Student: What is the target, and where does the binder sit?

Tutor: It is a RING-type E3 ubiquitin transferase from Pentapetalae, possibly just one domain. A nanobody sits on a largely helical surface that mixes hydrophobic and charged side chains. All structures and effects on binding here are computed by a prediction model rather than measured.

Student: I have the sequences, each numbered sequentially, without an antibody numbering scheme.

Target: MAPLLSAAEQAEQLKQDGINYFQKNRFAAAIDAYTEAITLCPNVPIYWTNRALCHRKRDDWTRVEEDCRRAIQ

Starting nanobody, our first baseline: EVKLVESGGGLVQPGGSLRLSCAASGSNFGILLGGWYRQTPGKQRDLVADIVSDEMIDYGDSVKGRFTISRDNTKNTVYLQMNSLKPEDTAVYYCYGFVGGRRIYWGQGTQVTVSS

Computed backbone of the complex, before any changes:
């Protein structure tokens, strides 16, 4: 029986899903994927900055700044 | 004071190249998320390119394959390499970036003119 994925491994897969969605211009799906990665591992800066770029594609500058601030905490 | 300073604009013939720089000063932090927009008179700003990492880069459709955005964290600088320039690339280019852990800043703009 294969071991279960750790929270960190699950979060990294969700990041990759988010990148794939972003490249297909599926920004809502990308945001959802990064949000799940953040829920699992909130102290990984790249998850926040990747979500910030998704918000930038939607011209949501308020959420861009919020996610960038969280990335450097 | 935190500032973003553009450089590298100018006049170039069609088919030529320019490299724009956007340097952050007044902060111990680099540019975390940064990019470029451009604007011609009477038109809305267009996205040119954004970067957060080597894996997360975005380009406007009209510049894909010709322009390359990059970042040098040791110099707090974002670059835009513009190749195969066309007259329709003529615009004022504005950089933006998240700097100093606080907010998005905008540069004052640098003119790029592509003309014979």
């Amino acid at each position: 029986m294969a071991p279960l994925l750790s929270a960190a491994e699950q979060a990294e897969q969700l990041k990759q899903d988010g990148i794939n969605y972003f490249q297909k211009n599926r920004f809502a799906a990308a945001i959802d994927a990064y949000t799940e990665a953040i829920t699992l591992c909130p102290n990984v800066p790249i998850y926040w900055t990747n979500r910030a770029l998704c918000h930038r594609k939607r011209d949501d500058w308020t959420r861009v700044e919020e996610d960038c601030r969280r990335a450097i905490q | 004071e935190v500032k973003l300073v553009e450089s590298g604009g100018g006049l170039v013939q069609p088919g030529g190249s320019l490299r724009l720089s956007c340097a952050a000063s007044g902060s111990n932090f680099g540019i975390l998320l940064g990019g470029w927009y451009r604007q011609t008179p009477g038109k809305q700003r267009d996205l040119v390119a954004d970067i957060v990492s080597d894996e997360m880069i975005d380009y406007g459709d009209s510049v894909k394959g010709r322009f390359t955005i990059s970042r040098d964290n040791t110099k707090n600088t974002v670059y835009l390499q513009m190749n195969s320039l066309k007259p329709e690339d003529t615009a004022v280019y504005y950089c933006y970036g998240f700097v100093g852990g606080r907010r998005i800043y905008w540069g004052q703009g640098t003119q790029v003119t592509v003309s014979s």

The binder's L32, in CDR1, rests against the target's T49 and C68. Does L32Q strengthen its hold?

Tutor: No, predicted binding gets weaker. Q32 only grazes the target's C68, A71 and I72, so the edit probably gives up hydrophobic packing for little return in this setting.

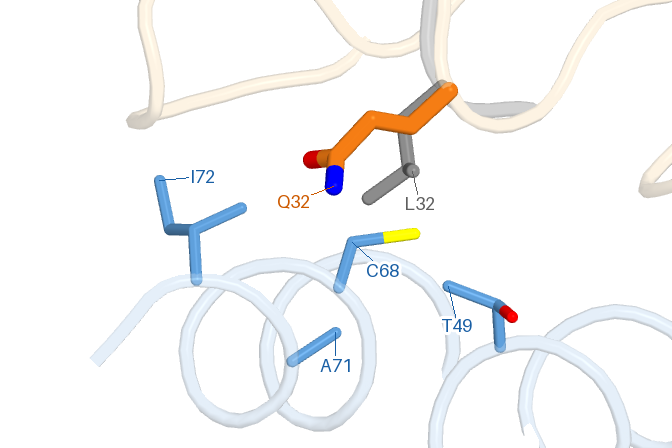
L32Q beside target T49, C68, A71 and I72, with the old side chain gray, the new one orange and target residues blue. Throughout, dashed lines are the polar contacts of just the one model drawn; the discussion ignores those that don't recur across predictions.

Student: In CDR2, M56 touches the target's F22, N50 and L53. Could M56L cost some grip?

Tutor: No, the modelled grip stays about as before. Leucine keeps those contacts and adds the target's I19, while binder D58 loses its salt bridge to target R56. Either hydrophobic side chain seems to fit, and we keep methionine.

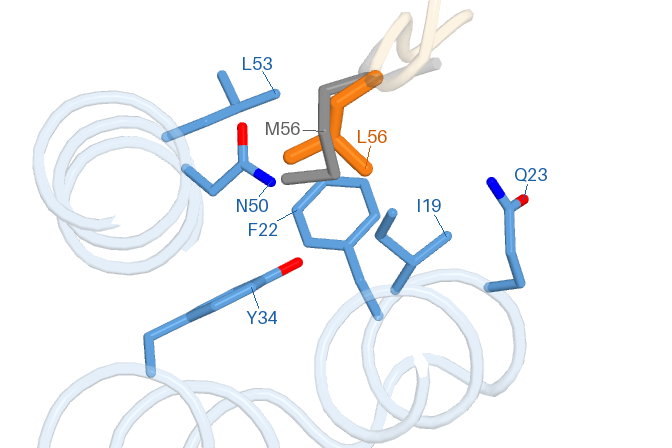
M56L among target I19, F22, N50 and L53.

Student: R103, in CDR3, just brushes the target's E65 and R69. Is it correct that R103Y outperforms the baseline?

Tutor: Incorrect; it is predicted to underperform. Tyrosine brushes the same pair, so the contacts don't explain the decline.

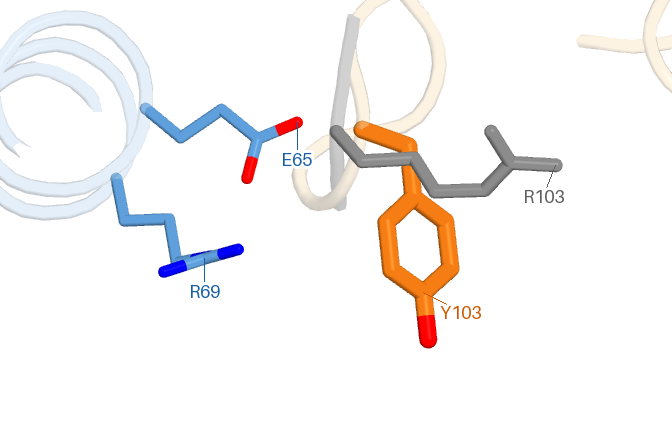
R103Y near target E65 and R69.

Student: The next candidate combines L33D, V52I and R102K. L33 touches the target's A52 and C68, V52 touches its T49 and L53, and R102 makes a backbone hydrogen bond to its R69. Beneficial, detrimental or neutral?

Tutor: Strongly detrimental in the prediction, with no reliable placement of the binder. Burying aspartate against a hydrophobic patch could be costly, but we can't separate the three edits.

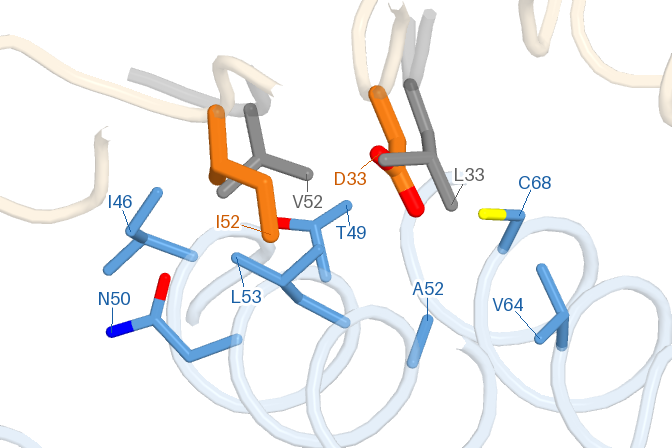
V52I and L33D near target T49, A52, L53 and C68.

Student: Back to L32, against the target's T49 and C68. What's the verdict on L32I?

Tutor: Neutral, with predicted binding essentially unchanged. Isoleucine keeps T49 and trades C68 for the target's I72, apparently an even exchange of packing. Leucine stays.

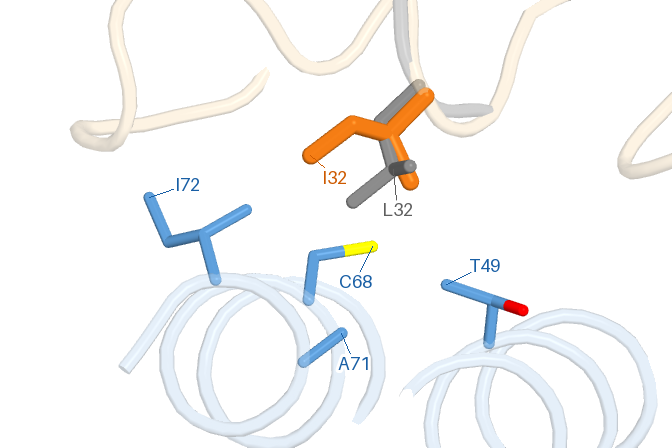
L32I beside target T49, C68 and I72.

Student: Its neighbour L33 lies against the target's A52 and C68. With L33I, should we expect the binder to improve?

Tutor: Yes, improvement is expected. I33 contacts the target's L53, R56, V64 and C68, although it leaves A52 and binder D50 loses contact with L53. Branching closer to the backbone probably suits this hollow between helices. L33I joins the baseline.

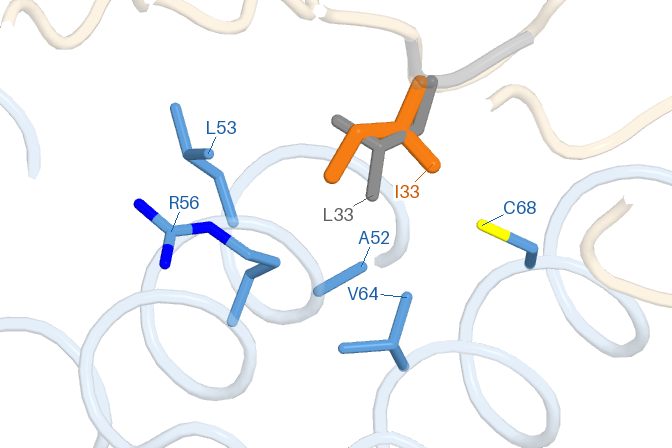
L33I among target A52, L53, R56, V64 and C68.

Student: Now take I33Y, V52T and I104H together. I33 has the contacts you just described, and V52 touches the target's T49 and L53. I104 lies against its W61 and E65, with a backbone hydrogen bond to E65. Do they strengthen the hold?

Tutor: No, predicted binding gets much weaker. Y33 and T52 keep their partners, and new polar contacts form, including a hydrogen bond from T52 to target N50. But H104 hardly reaches E65 and leaves W61, binder L32 comes away from T49 and C68, and binder Y37 loses its hydrogen bond to R56. Lost packing may outweigh the polar gains, though no single edit can be blamed.

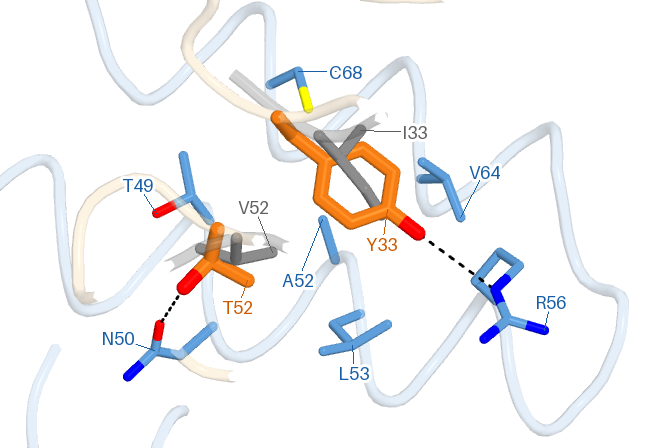
I33Y and V52T near target T49, N50, L53, R56, V64 and C68.

Student: F98, in CDR3, sits against the target's E65, C68 and R69. Could F98Y loosen the grip?

Tutor: No, the computed grip is much the same. The ring keeps its partners, and the hydroxyl seems to add nothing useful. Binder Y96 loses contact with target R56, and R102 loses its backbone bond to R69. We keep phenylalanine.

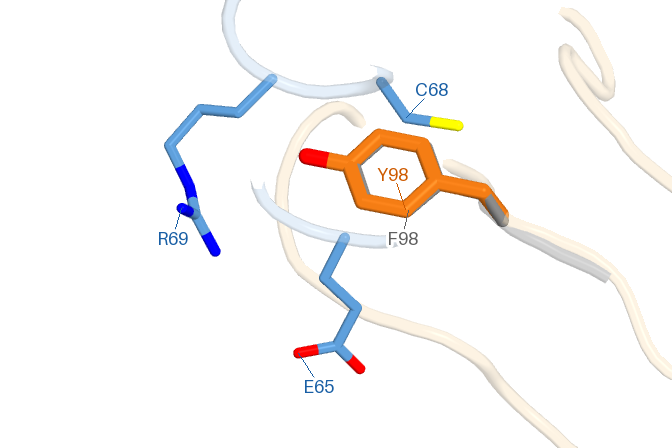
F98Y against target E65, C68 and R69.

Student: E55, in CDR2, touches the target's I19. Is it fair to say E55M beats the baseline?

Tutor: No, predicted performance is on par. Methionine also touches I19, while binder Y96 loses contact with R56. Charge seems to matter little at position 55, and glutamate stays.

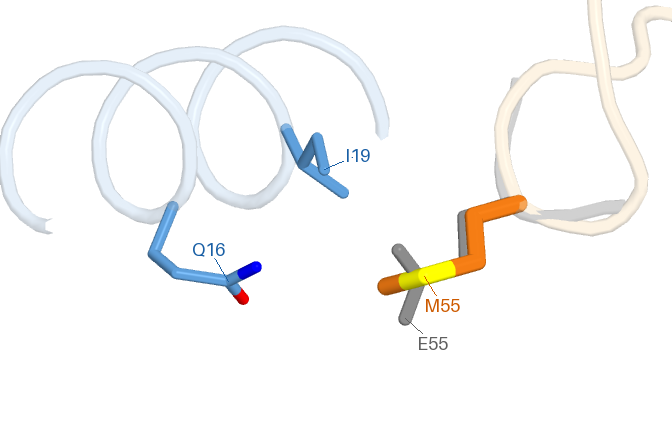
E55M near target Q16 and I19.

Student: Consider V52N, D58F and R102Q together. V52 rests on the target's T49 and L53, D58 forms salt bridges with its R56 and K57, and R102 has its backbone bond to R69. Which label applies?

Tutor: Detrimental, by a wide predicted margin, and the model cannot settle on a bound arrangement. A polar amide on a packing surface or a bulky ring beside two positive charges could be responsible, but neither is isolated here.

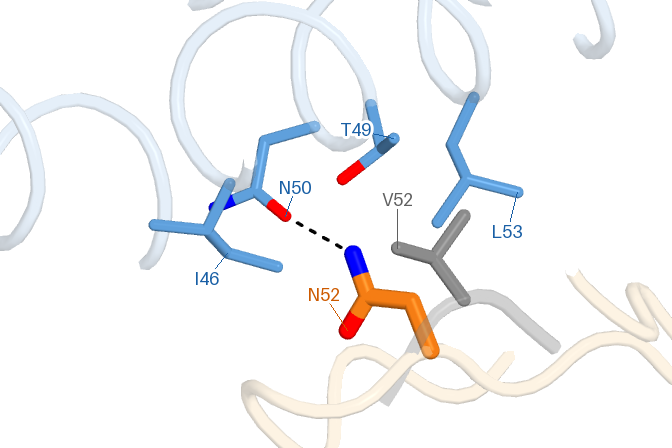
V52N near target I46, T49, N50 and L53.

Student: Y96 touches the target's R56 and W61, F98 touches its E65, C68 and R69, and R103 skims E65 and R69. What's the verdict on Y96W, F98P and R103K combined?

Tutor: Very unfavourable, with much weaker predicted binding. W96 adds the target's V64 and K103 settles against E65, but P98 retains only C68. Binder L32 and I33 also lose some packing. Removing the ring at 98 is a plausible cause, though the edits' effects are entangled.

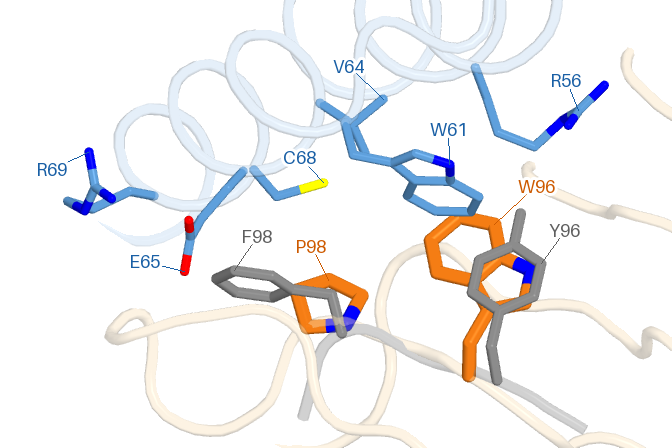
F98P and Y96W near target R56, W61, V64, E65, C68 and R69.

Student: R102 hydrogen-bonds through the backbone to the target's R69. Should we expect improvement from R102E?

Tutor: No, expect no meaningful change. The bond survives the charge reversal, which suggests the side chain contributes little. Arginine stays.

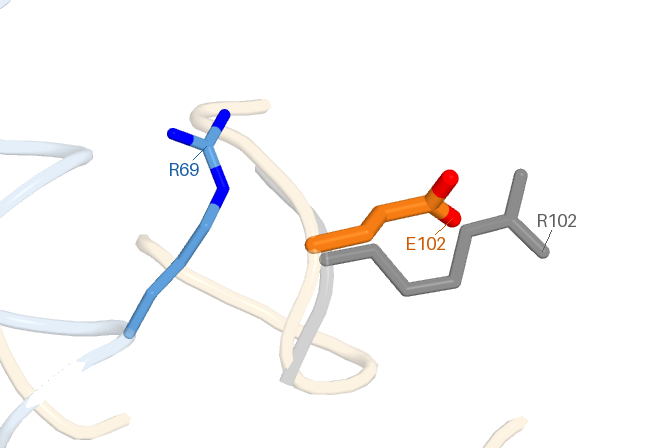
R102E beside target R69.

Student: D58 forms salt bridges with the target's R56 and K57 and also lies against K57. Does D58S strengthen the hold?

Tutor: Yes, it strengthens predicted binding. Serine gives up both salt bridges but still touches K57 and hydrogen-bonds to it, while binder Y96 loses contact with R56. Charged groups are costly to strip of water, so a small neutral partner may be cheaper here. D58S is carried forward.

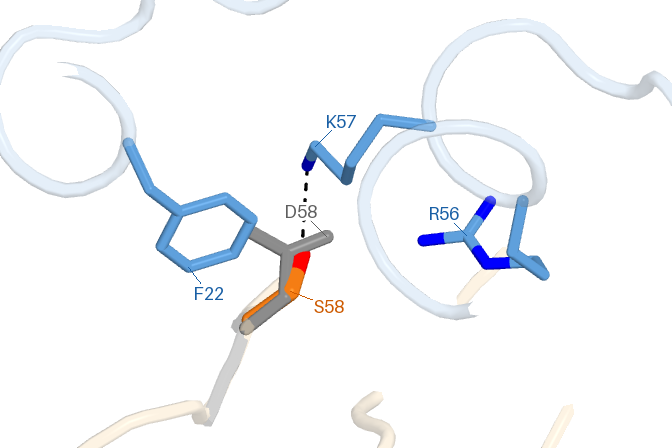
D58S near target F22, R56 and K57.

Student: The next candidate has G30R, L32Q and R103P. G30 has no consistent target contact, L32 now touches the target's T49, C68 and I72, and R103 skims its E65 and R69. Could these cost some grip?

Tutor: No, the modelled grip tightens, and all three enter the baseline. Q32 keeps leucine's packing and hydrogen-bonds to the backbone of C68. P103 rests on E65, perhaps stiffening CDR3, while R30 finds no steady partner. Binder F29 gains target I72, and S58 bonds to R56. I33 trades R56 and V64 for A52, and Y37 loses its bond to R56. Since L32Q alone fared worse on the starting design, its effect may depend on its surroundings, and no one edit earns the credit.

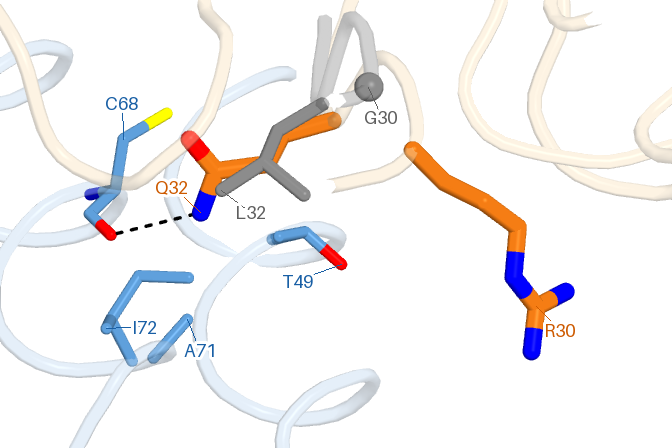
L32Q and G30R, with target T49, C68, A71 and I72.

Student: D50, in CDR2, forms a salt bridge with the target's R56. Would I be correct that D50M outperforms the baseline?

Tutor: No, it is predicted to underperform badly, and no dependable pose emerges. Methionine cannot balance the arginine's charge, so this salt bridge probably matters far more than those D58 made.

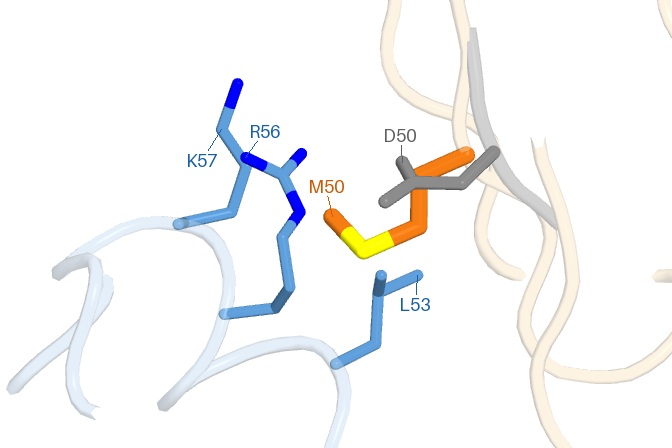
D50M laid onto the earlier design's pose, near target L53, R56 and K57.

Student: V52 sits against the target's T49 and L53. Is V52H beneficial, detrimental or neutral?

Tutor: Severely detrimental in the prediction, again without a convincing pose. Histidine is likely too large or polar for this spot. Every candidate that replaces V52 fares much worse, although only this one changes it alone.

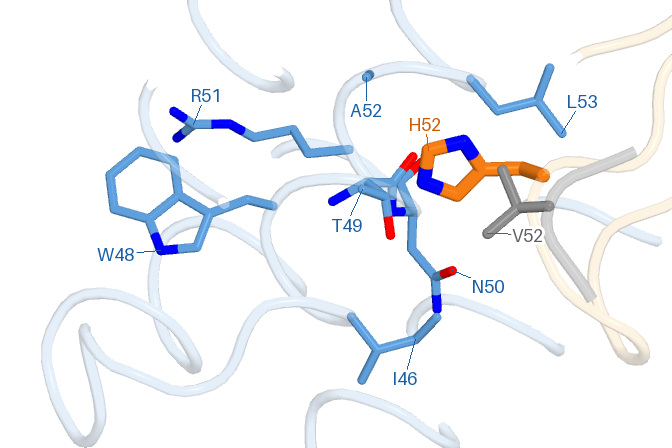
V52H laid onto the earlier design's pose, near target T49, N50, A52 and L53.

Student: Which design comes out best overall?

Tutor: The one carrying G30R, L32Q, L33I, D58S and R103P. It has a confidently modelled interface and is predicted to bind far better than the start.

Its sequence: EVKLVESGGGLVQPGGSLRLSCAASGSNFRIQIGGWYRQTPGKQRDLVADIVSDEMISYGDSVKGRFTISRDNTKNTVYLQMNSLKPEDTAVYYCYGFVGGRPIYWGQGTQVTVSS

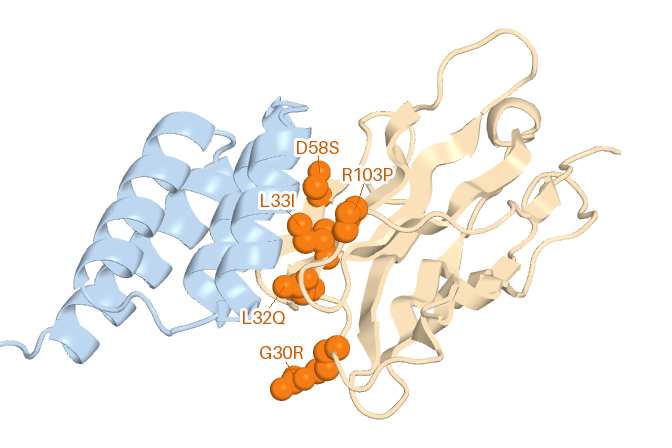
The whole final complex, with the target pale blue, the binder pale orange and side chains that differ from the start as orange spheres.

Student: So what does this target want from a binder?

Tutor: The predictions favor compact hydrophobic side chains at the centre: isoleucine at binder position 33, against the target's A52, L53 and C68, and valine at 52, against its T49 and L53. Methionine or leucine at 56 covers the target's F22 patch. An aromatic ring at 98 lies along its E65 and C68, while binder Y37, Y96, F98 and I104 gather around its W61.

For the target's R56 and K57, the predictions favor aspartate at binder position 50 and a small, neutral serine at 58. Glutamine at 32 is favored only in the final combination, with R30 and P103. Positions 55 and 102 tolerate the changes of charge tried. Avoid losing the acid at 50, crowding position 52 or putting tyrosine at 103, and be wary of combinations that put charge at 33 or strip packing from 98 or 104.